# Designing a minibinder against a HigA family antidote protein

The target is an addiction module antidote protein of the HigA family, from Pseudomonadota.

Target sequence: MNKLSPVPPSEHLKEFLEEMGVTAYRLAKETGMPQTRIGDIINKGRSITADTAMRLGRFFGTTAQFWMNLQTSYDLKLASIKHGDDYAKITAIAA

Starting binder: EIEELIDILEKLFEALEERQKRNDRNLIRFARRRMAEARRRREEGDEEAEARAIRILKRILLILFVGLNLDSEDYDEDLIDEIERFLEENQ

Folding the sequences together gives this model.
Amino acid sequence: MNKLSPVPPSEHLKEFLEEMGVTAYRLAKETGMPQTRIGDIINKGRSITADTAMRLGRFFGTTAQFWMNLQTSYDLKLASIKHGDDYAKITAIAA
Amino acid sequence: EIEELIDILEKLFEALEERQKRNDRNLIRFARRRMAEARRRREEGDEEAEARAIRILKRILLILFVGLNLDSEDYDEDLIDEIERFLEENQ
């Protein structure tokens, strides 16, 4: 049984907020995102979409791609942990 | 272990700063602040403080490696290989 758990982007976001001294309320206000969206990302595992990544990038001074890379890496690792055996059964098309 | 992580991170910070990527400046600043905090917590001198500092430093390394997509960029291959070895550990 695989017990490895990837680090979700929500944990990275929380670390940025803590380090910069930014509340979720201020993040919502400054980015124009609803507080509920931010809460869902932080507490309920909602994925970071391209729109969210663009807004986070502008606010934190990173690229949007940085946030998308974190989300994509998490999604792929989680899928591999949960369904890797199923994926391994797929035969690649002959080139 | 923690001294090796600090050394790797300092090498990475220098490489990132030399490339002068404007989009990375706040990220590098964030990472340096987190590293400074990890070093301060280590000064508390107990075993838990050391373990916490190691976790913080590994998280910084992970964020930079994944978020900046370092294994597909034009960085020092020896540095990238060293980072990958640390990240392959289940920590």

All structures and effects described here are computed predictions, and none has been checked by experiment.

## Helix 2 and the target's Phe16

What does F30Y do in helix 2 of the starting binder?

Prediction: Binding is stronger. The binder's Phe30 lies against the target's Glu15, Phe16, Glu19 and Met20. Tyrosine keeps all but Glu15, which now forms a salt bridge with the binder's Arg34. The ring probably preserves the hydrophobic fit while its hydroxyl suits the polar surroundings. This design becomes the template, the best so far, on which the next step is built and against which it is judged.

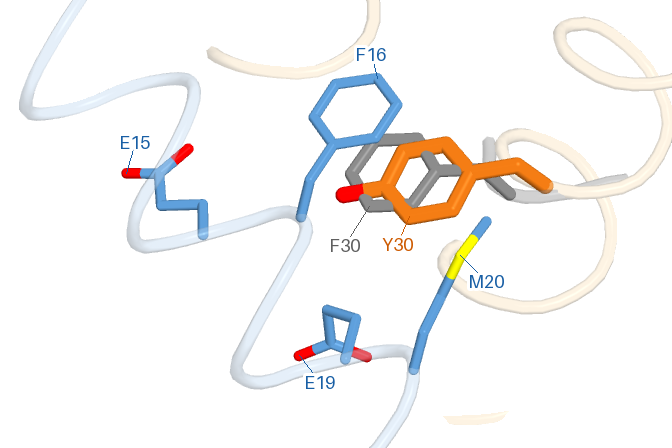
F30Y beside the target's Glu15, Phe16, Glu19 and Met20, with the old side chain gray, the new one orange and target residues blue. Each close-up shows one of several predicted models, with close polar atoms joined by dashes; the text goes by what most predictions agree on, which may be fewer bonds.

## Helix 3 and outlying positions

What happens when K58R and R59N in helix 3 are combined with Q91S at the C-terminus?

Prediction: Binding is much weaker. The binder's Arg59 forms salt bridges with the target's Glu11 and Glu15, whereas asparagine hydrogen-bonds to His12. The binder settles differently, and its Tyr30 leaves the target's Glu19 and Met20. Ser91 also gives up glutamine's contacts with the target's Leu4 and Lys77, while neither residue at 58 engages the target. This step cannot separate the three effects.

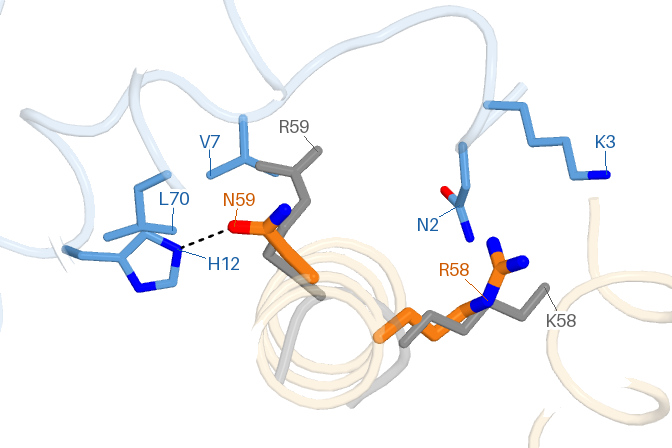
R59N and K58R near the target's Val7, His12 and Leu70, with the old binder laid onto the new pose.

Does R22Q in helix 2 make a difference?

Prediction: Binding is essentially unchanged. Neither arginine nor glutamine makes lasting contact with the target, so this charge seems dispensable. The template keeps Arg22.

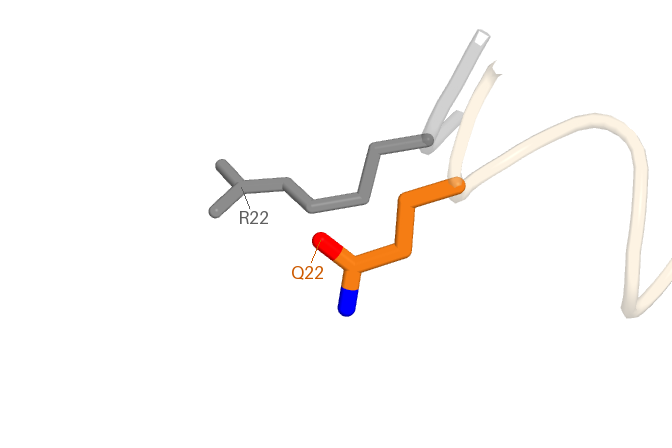
R22Q, with no target residue near enough to be drawn.

How does the binder fare with R34E, L62F and Q91R together?

Prediction: The combination binds far more weakly. In helix 2, Glu34 loses the salt bridge to the target's Glu15 and puts a negative charge near Glu19. The terminal Arg91 likewise meets a like charge, the target's Lys77. In helix 3, Phe62 touches the target's His12 where leucine touched Val7. Repulsion is plausible, but no single substitution can be blamed.

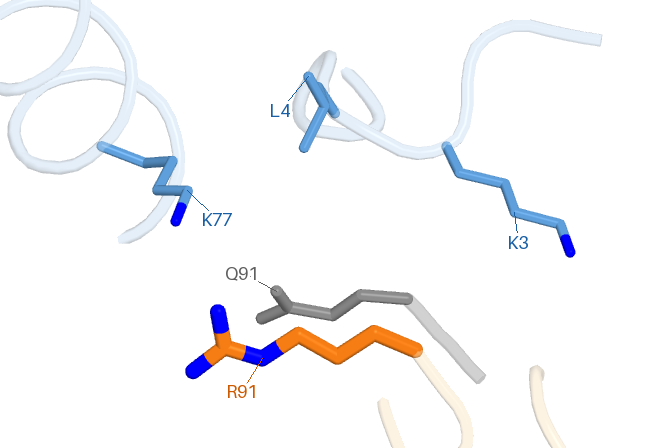
Q91R beside the target's Lys3, Leu4 and Lys77.

What does R59N do alone?

Prediction: It weakens binding, though less than it did with K58R and Q91S. Asparagine keeps the target's Val7 and hydrogen-bonds to His12, but loses the salt bridges to Glu11 and Glu15. The binder moves, pulling its Leu27 off the target's Phe16 and its Tyr30 off Glu19 and Met20. Arginine's reach and charge appear to hold both helices in place.

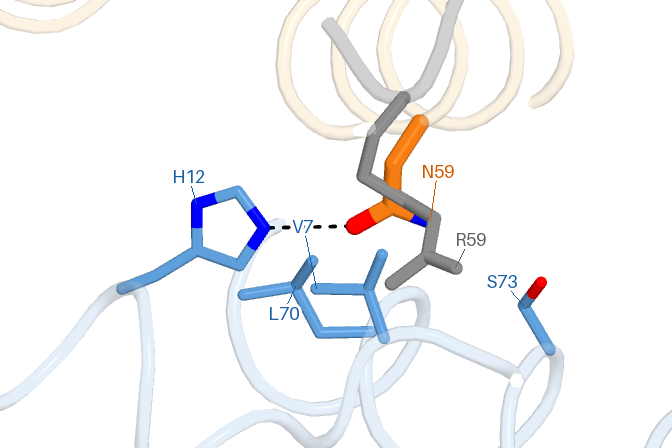
R59N near the target's Val7, His12, Leu70 and Ser73, with the old binder laid onto the new pose.

What follows from shortening a helix 3 side chain with I63V?

Prediction: Binding strengthens. Isoleucine touches the target's His12, Phe16 and Phe66, and valine trades Phe16 for Leu70. The binder's Asn23 and Leu27 also reach the target's Thr62, and its Asn26 hydrogen-bonds to the backbone of Gly61. The smaller hydrophobic side chain may let the helices seat more closely. I63V joins the template.

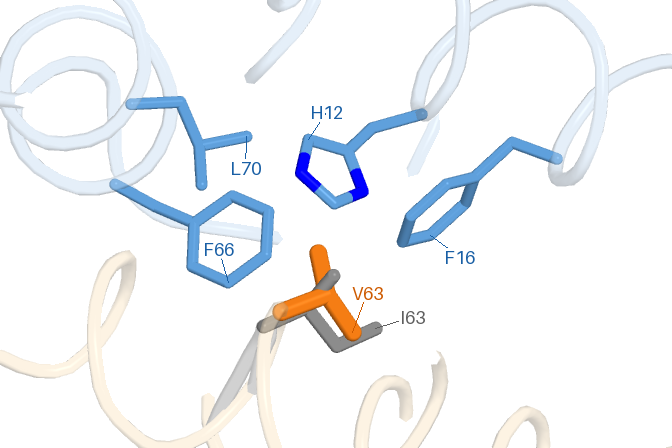
I63V among the target's His12, Phe16, Phe66 and Leu70.

## Charges around the target's Glu15 and Glu19

What comes of E37K in helix 2, together with E84K and F86L in helix 4?

Prediction: The result is stronger binding. The binder's Glu37 sits near the target's Glu19, like charge against like, and lysine turns this into a salt bridge. The binder's Arg33 also gains contact with Glu19, although the hydrogen bond to the target's Gly61 disappears. Positions 84 and 86 stay clear of the target, making E37K the likeliest contributor, but it is not tested alone. All three enter the template.

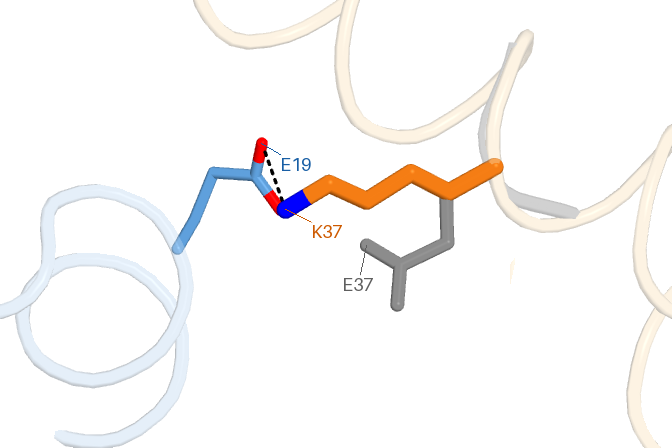
E37K beside the target's Glu19.

How does R59N behave on this updated template?

Prediction: Binding drops sharply. Asparagine again exchanges the salt bridge with the target's Glu15 for a hydrogen bond to His12. As the binder repositions, its Tyr30 moves from the target's Glu19 and Met20 to His12. The new hydrogen bonds apparently cannot replace the original arrangement.

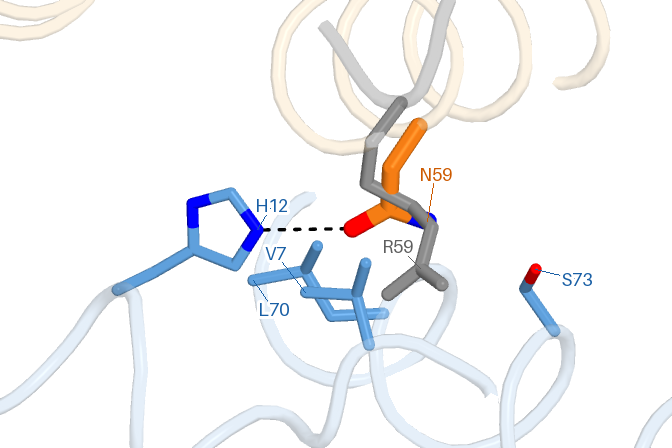
R59N near the target's Val7, His12 and Leu70, with the old binder laid onto the new pose.

## The target's Leu70 and the edges of the site

What if R33K in helix 2 and V66D in helix 3 accompany Q91S?

Prediction: Binding is far weaker. In the template, Arg33 bonds to the side chain and backbone of the target's Glu19, Val66 rests on Leu70, and Gln91 only grazes Lys3. The variant cannot be placed reliably on the target, so its contacts cannot show which change matters.

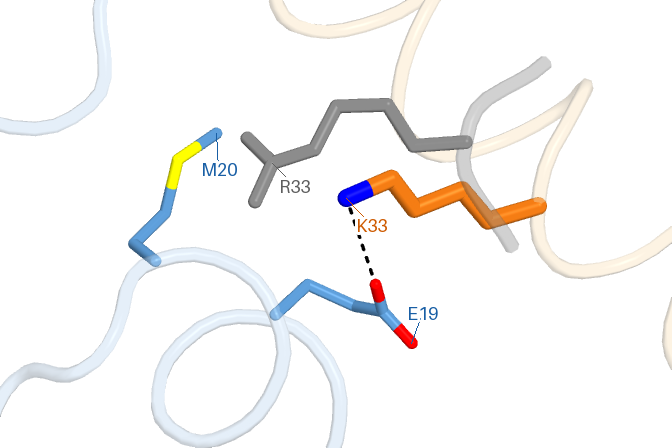
R33K beside the target's Glu19 and Met20.

What is the effect of V66D by itself?

Prediction: This substitution alone greatly weakens binding, again leaving no dependable bound arrangement. Aspartate replaces a hydrophobic partner of the target's Leu70 with a charge that is probably costly to bury. That could be enough to explain the previous step.

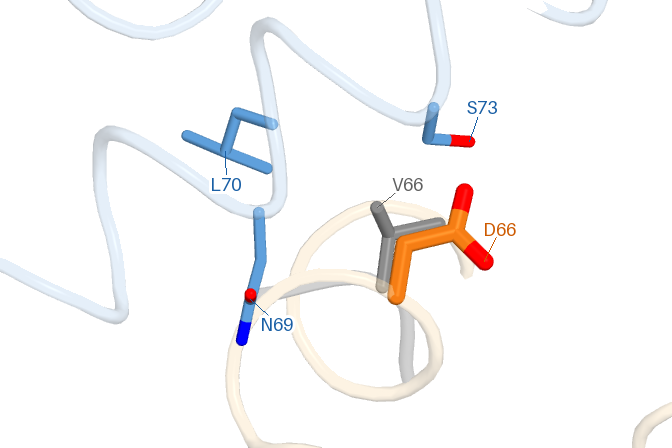
V66D near the target's Asn69, Leu70 and Ser73, with the variant laid onto the earlier design's pose.

How does N26V in helix 2 compare with the template?

Prediction: Binding stays about level. Asparagine hydrogen-bonds to the backbone of the target's Phe60. Valine instead nestles against Phe60, Gly61 and Thr62, while the binder's Asn23 gains a hydrogen bond to the Gly61 backbone. The gains and loss seem to balance, and the template retains Asn26.

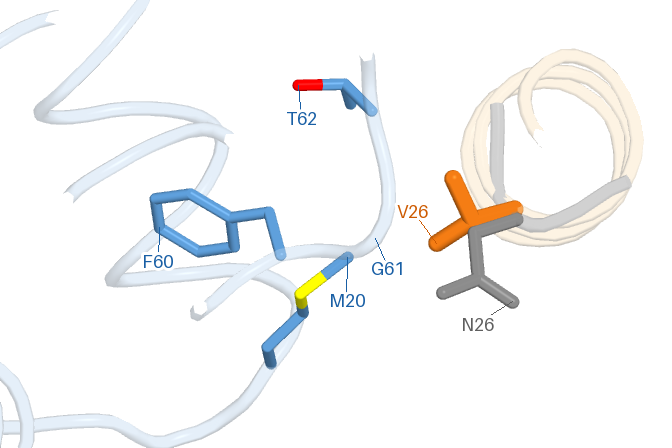
N26V beside the target's Met20, Phe60, Gly61 and Thr62.

And R33K on its own?

Prediction: There is little change in binding. Lysine only brushes the target's Glu19, giving up arginine's salt bridge and backbone hydrogen bond. The binder's Arg34 and Lys37 also neighbour that glutamate, which may make the loss affordable. Arg33 stays in the template.

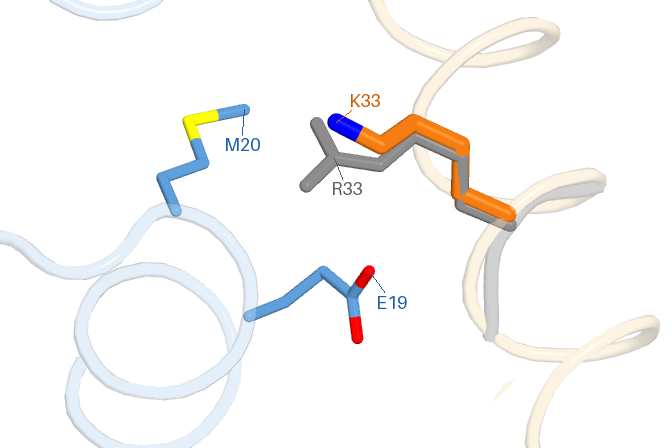
R33K next to the target's Glu19 and Met20.

What does a ring do in helix 3, with R59H?

Prediction: Binding becomes much weaker. Histidine hydrogen-bonds to the target's His12 and the backbones of Val7 and Leu70, but has no salt bridge to Glu15. The binder is displaced, and its Leu27 and Tyr30 lose the same contacts as with Asn59. Both replacements are shorter and largely uncharged, which suggests that this position needs reach and positive charge.

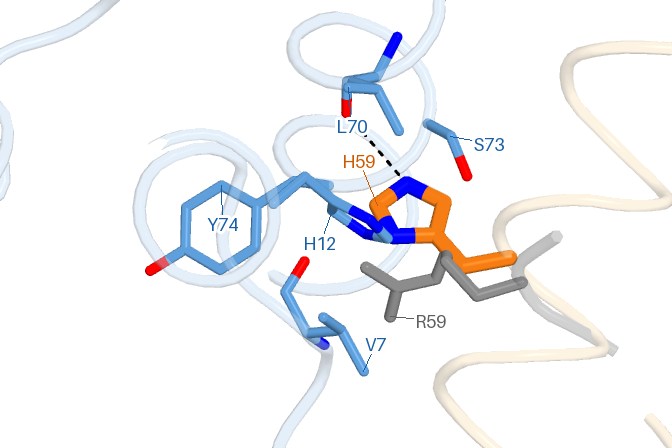
R59H near the target's Val7, His12 and Leu70, with the old binder laid onto the new pose.

What happens when V66D comes with K58R and Q91S?

Prediction: Binding falls steeply, and the binder's placement is uncertain. The template's Lys58 and Gln91 have little or no contact with the target, whereas its Val66 covers Leu70. V66D alone does similar damage, so it is the probable cause.

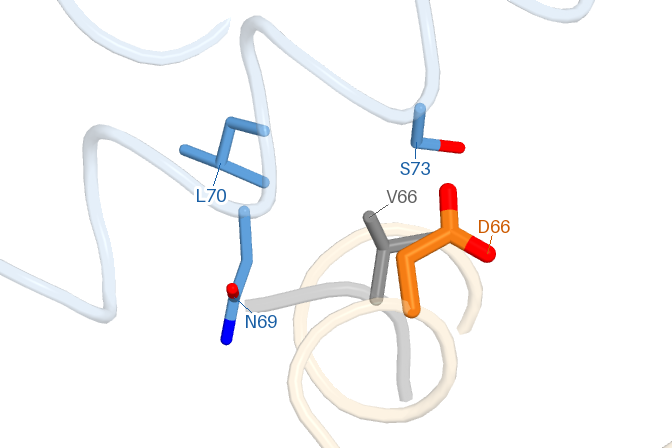
V66D near the target's Asn69, Leu70 and Ser73, with the variant laid onto the earlier design's pose.

## The surface around the target's Met20

What does Y30Q do in helix 2?

Prediction: It makes binding much weaker. Tyrosine spans the target's Phe16, Glu19 and Met20, while glutamine retains only Phe16. The binder's Arg33 and Lys37 also lie less snugly against Glu19. A slim polar side chain seems unable to replace the ring's broad face.

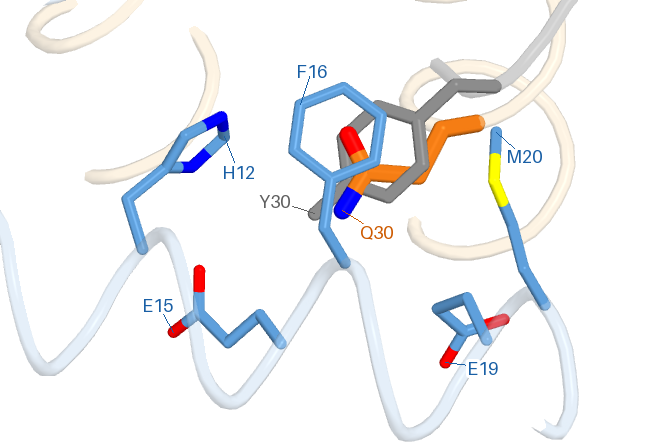
Y30Q among the target's Glu15, Phe16, Glu19 and Met20.

And a positive charge there, with Y30R?

Prediction: Binding is weaker, though less so than with glutamine. Arginine touches the target's Phe16 and forms a salt bridge with Glu19, but loses Met20. The binder's Asn26 and Arg33 also lose their hydrogen bonds to the target's backbone. Charge pairing may partly offset the missing ring.

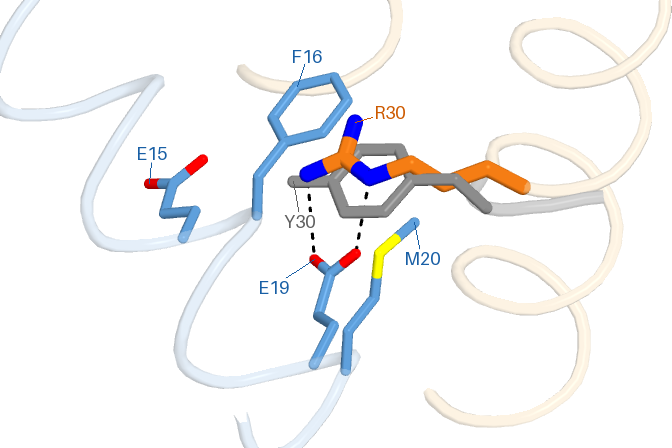
Y30R beside the target's Glu15, Phe16, Glu19 and Met20.

## The C-terminal end of helix 3

What is the effect of N69T in the binder's loop after helix 3?

Prediction: A large loss of binding follows. The binder's Asn69 only skims the target's own Asn69, and threonine makes no lasting contact. Yet the binder reorients, taking its Leu27 off the target's Phe16 and its Tyr30 off Glu19 and Met20. So faint a contact does not explain this; the branched threonine may alter the loop's shape.

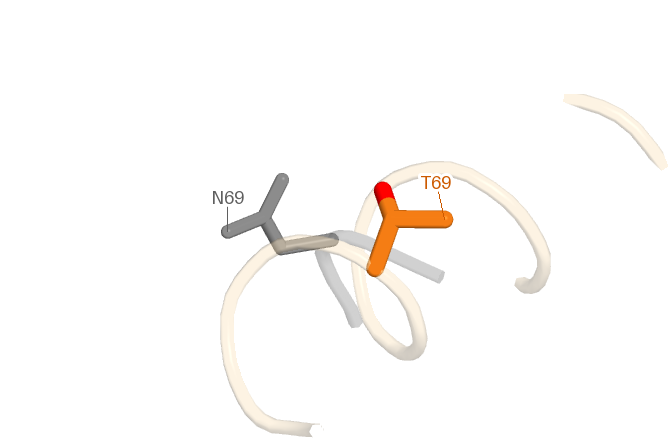
N69T, with the old binder laid onto the new pose and no target residue near enough to be drawn.

What about the neighbouring substitution, L68Y?

Prediction: Binding weakens greatly. Both leucine and tyrosine touch the target's Phe66, but the binder's Asn23 loses the target's Thr62 and Thr63, and its Asn26 loses the hydrogen bond to Phe60. Despite a new backbone hydrogen bond between the binder's Asp24 and the target's Gly61, the bulkier ring may unsettle helix 2.

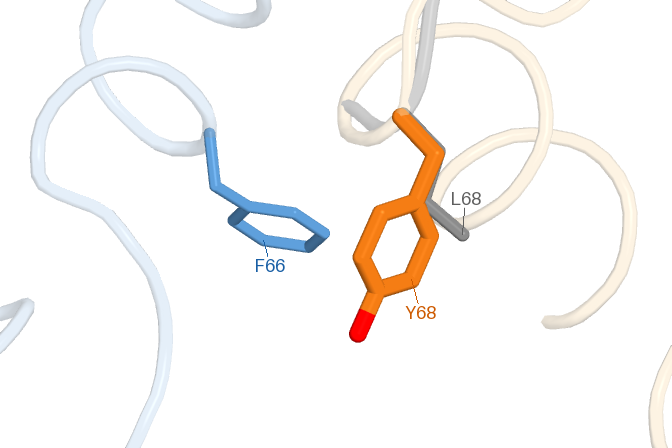
L68Y beside the target's Phe66.

## The resulting design and what the target wants

The best design carries F30Y, E37K, I63V, E84K and F86L. It has a confidently modelled interface and is predicted to bind far more strongly than the starting binder.

Final binder: EIEELIDILEKLFEALEERQKRNDRNLIRYARRRMAKARRRREEGDEEAEARAIRILKRILLVLFVGLNLDSEDYDEDLIDEIKRLLEENQ

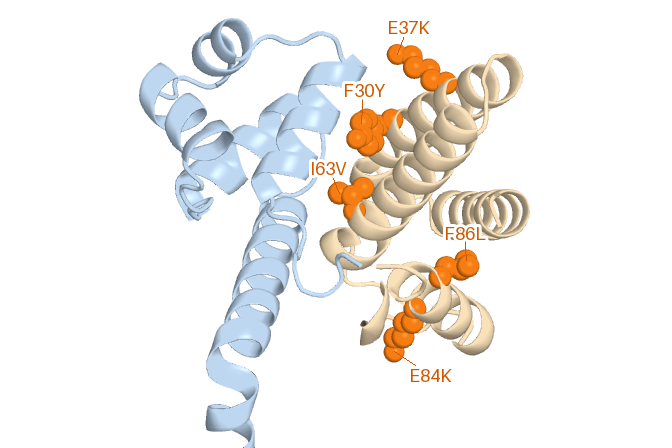
The final complex, with the target pale blue, the binder pale orange and side chains that differ from the start as orange spheres.

The predictions favor a hydrophobic centre built from the binder's helices 2 and 3. Position 30 needs an aromatic ring over the target's Phe16 and Met20, with tyrosine ahead of phenylalanine. Compact nonpolar side chains suit the target's Phe66 and Leu70: valine at binder positions 63 and 66, and leucine at 68. The binder's Leu27 and Leu62 complete this surface, though neither is varied alone.

Beside that centre, the predictions favor positive charge facing the target's Glu15 and Glu19. The binder's Arg59 has the clearest support, with less direct evidence for Arg34 and Lys37. Position 33 tolerates lysine, 26 valine and 22 glutamine.

They disfavor aspartate at binder position 66, glutamine or arginine at 30, asparagine or histidine at 59, tyrosine at 68 and threonine at 69. Acidic side chains near the target's Glu19 are probably best avoided too. New hydrogen bonds do not rescue predicted binding when the binder's Leu27 and Tyr30 are pulled from their hydrophobic partners.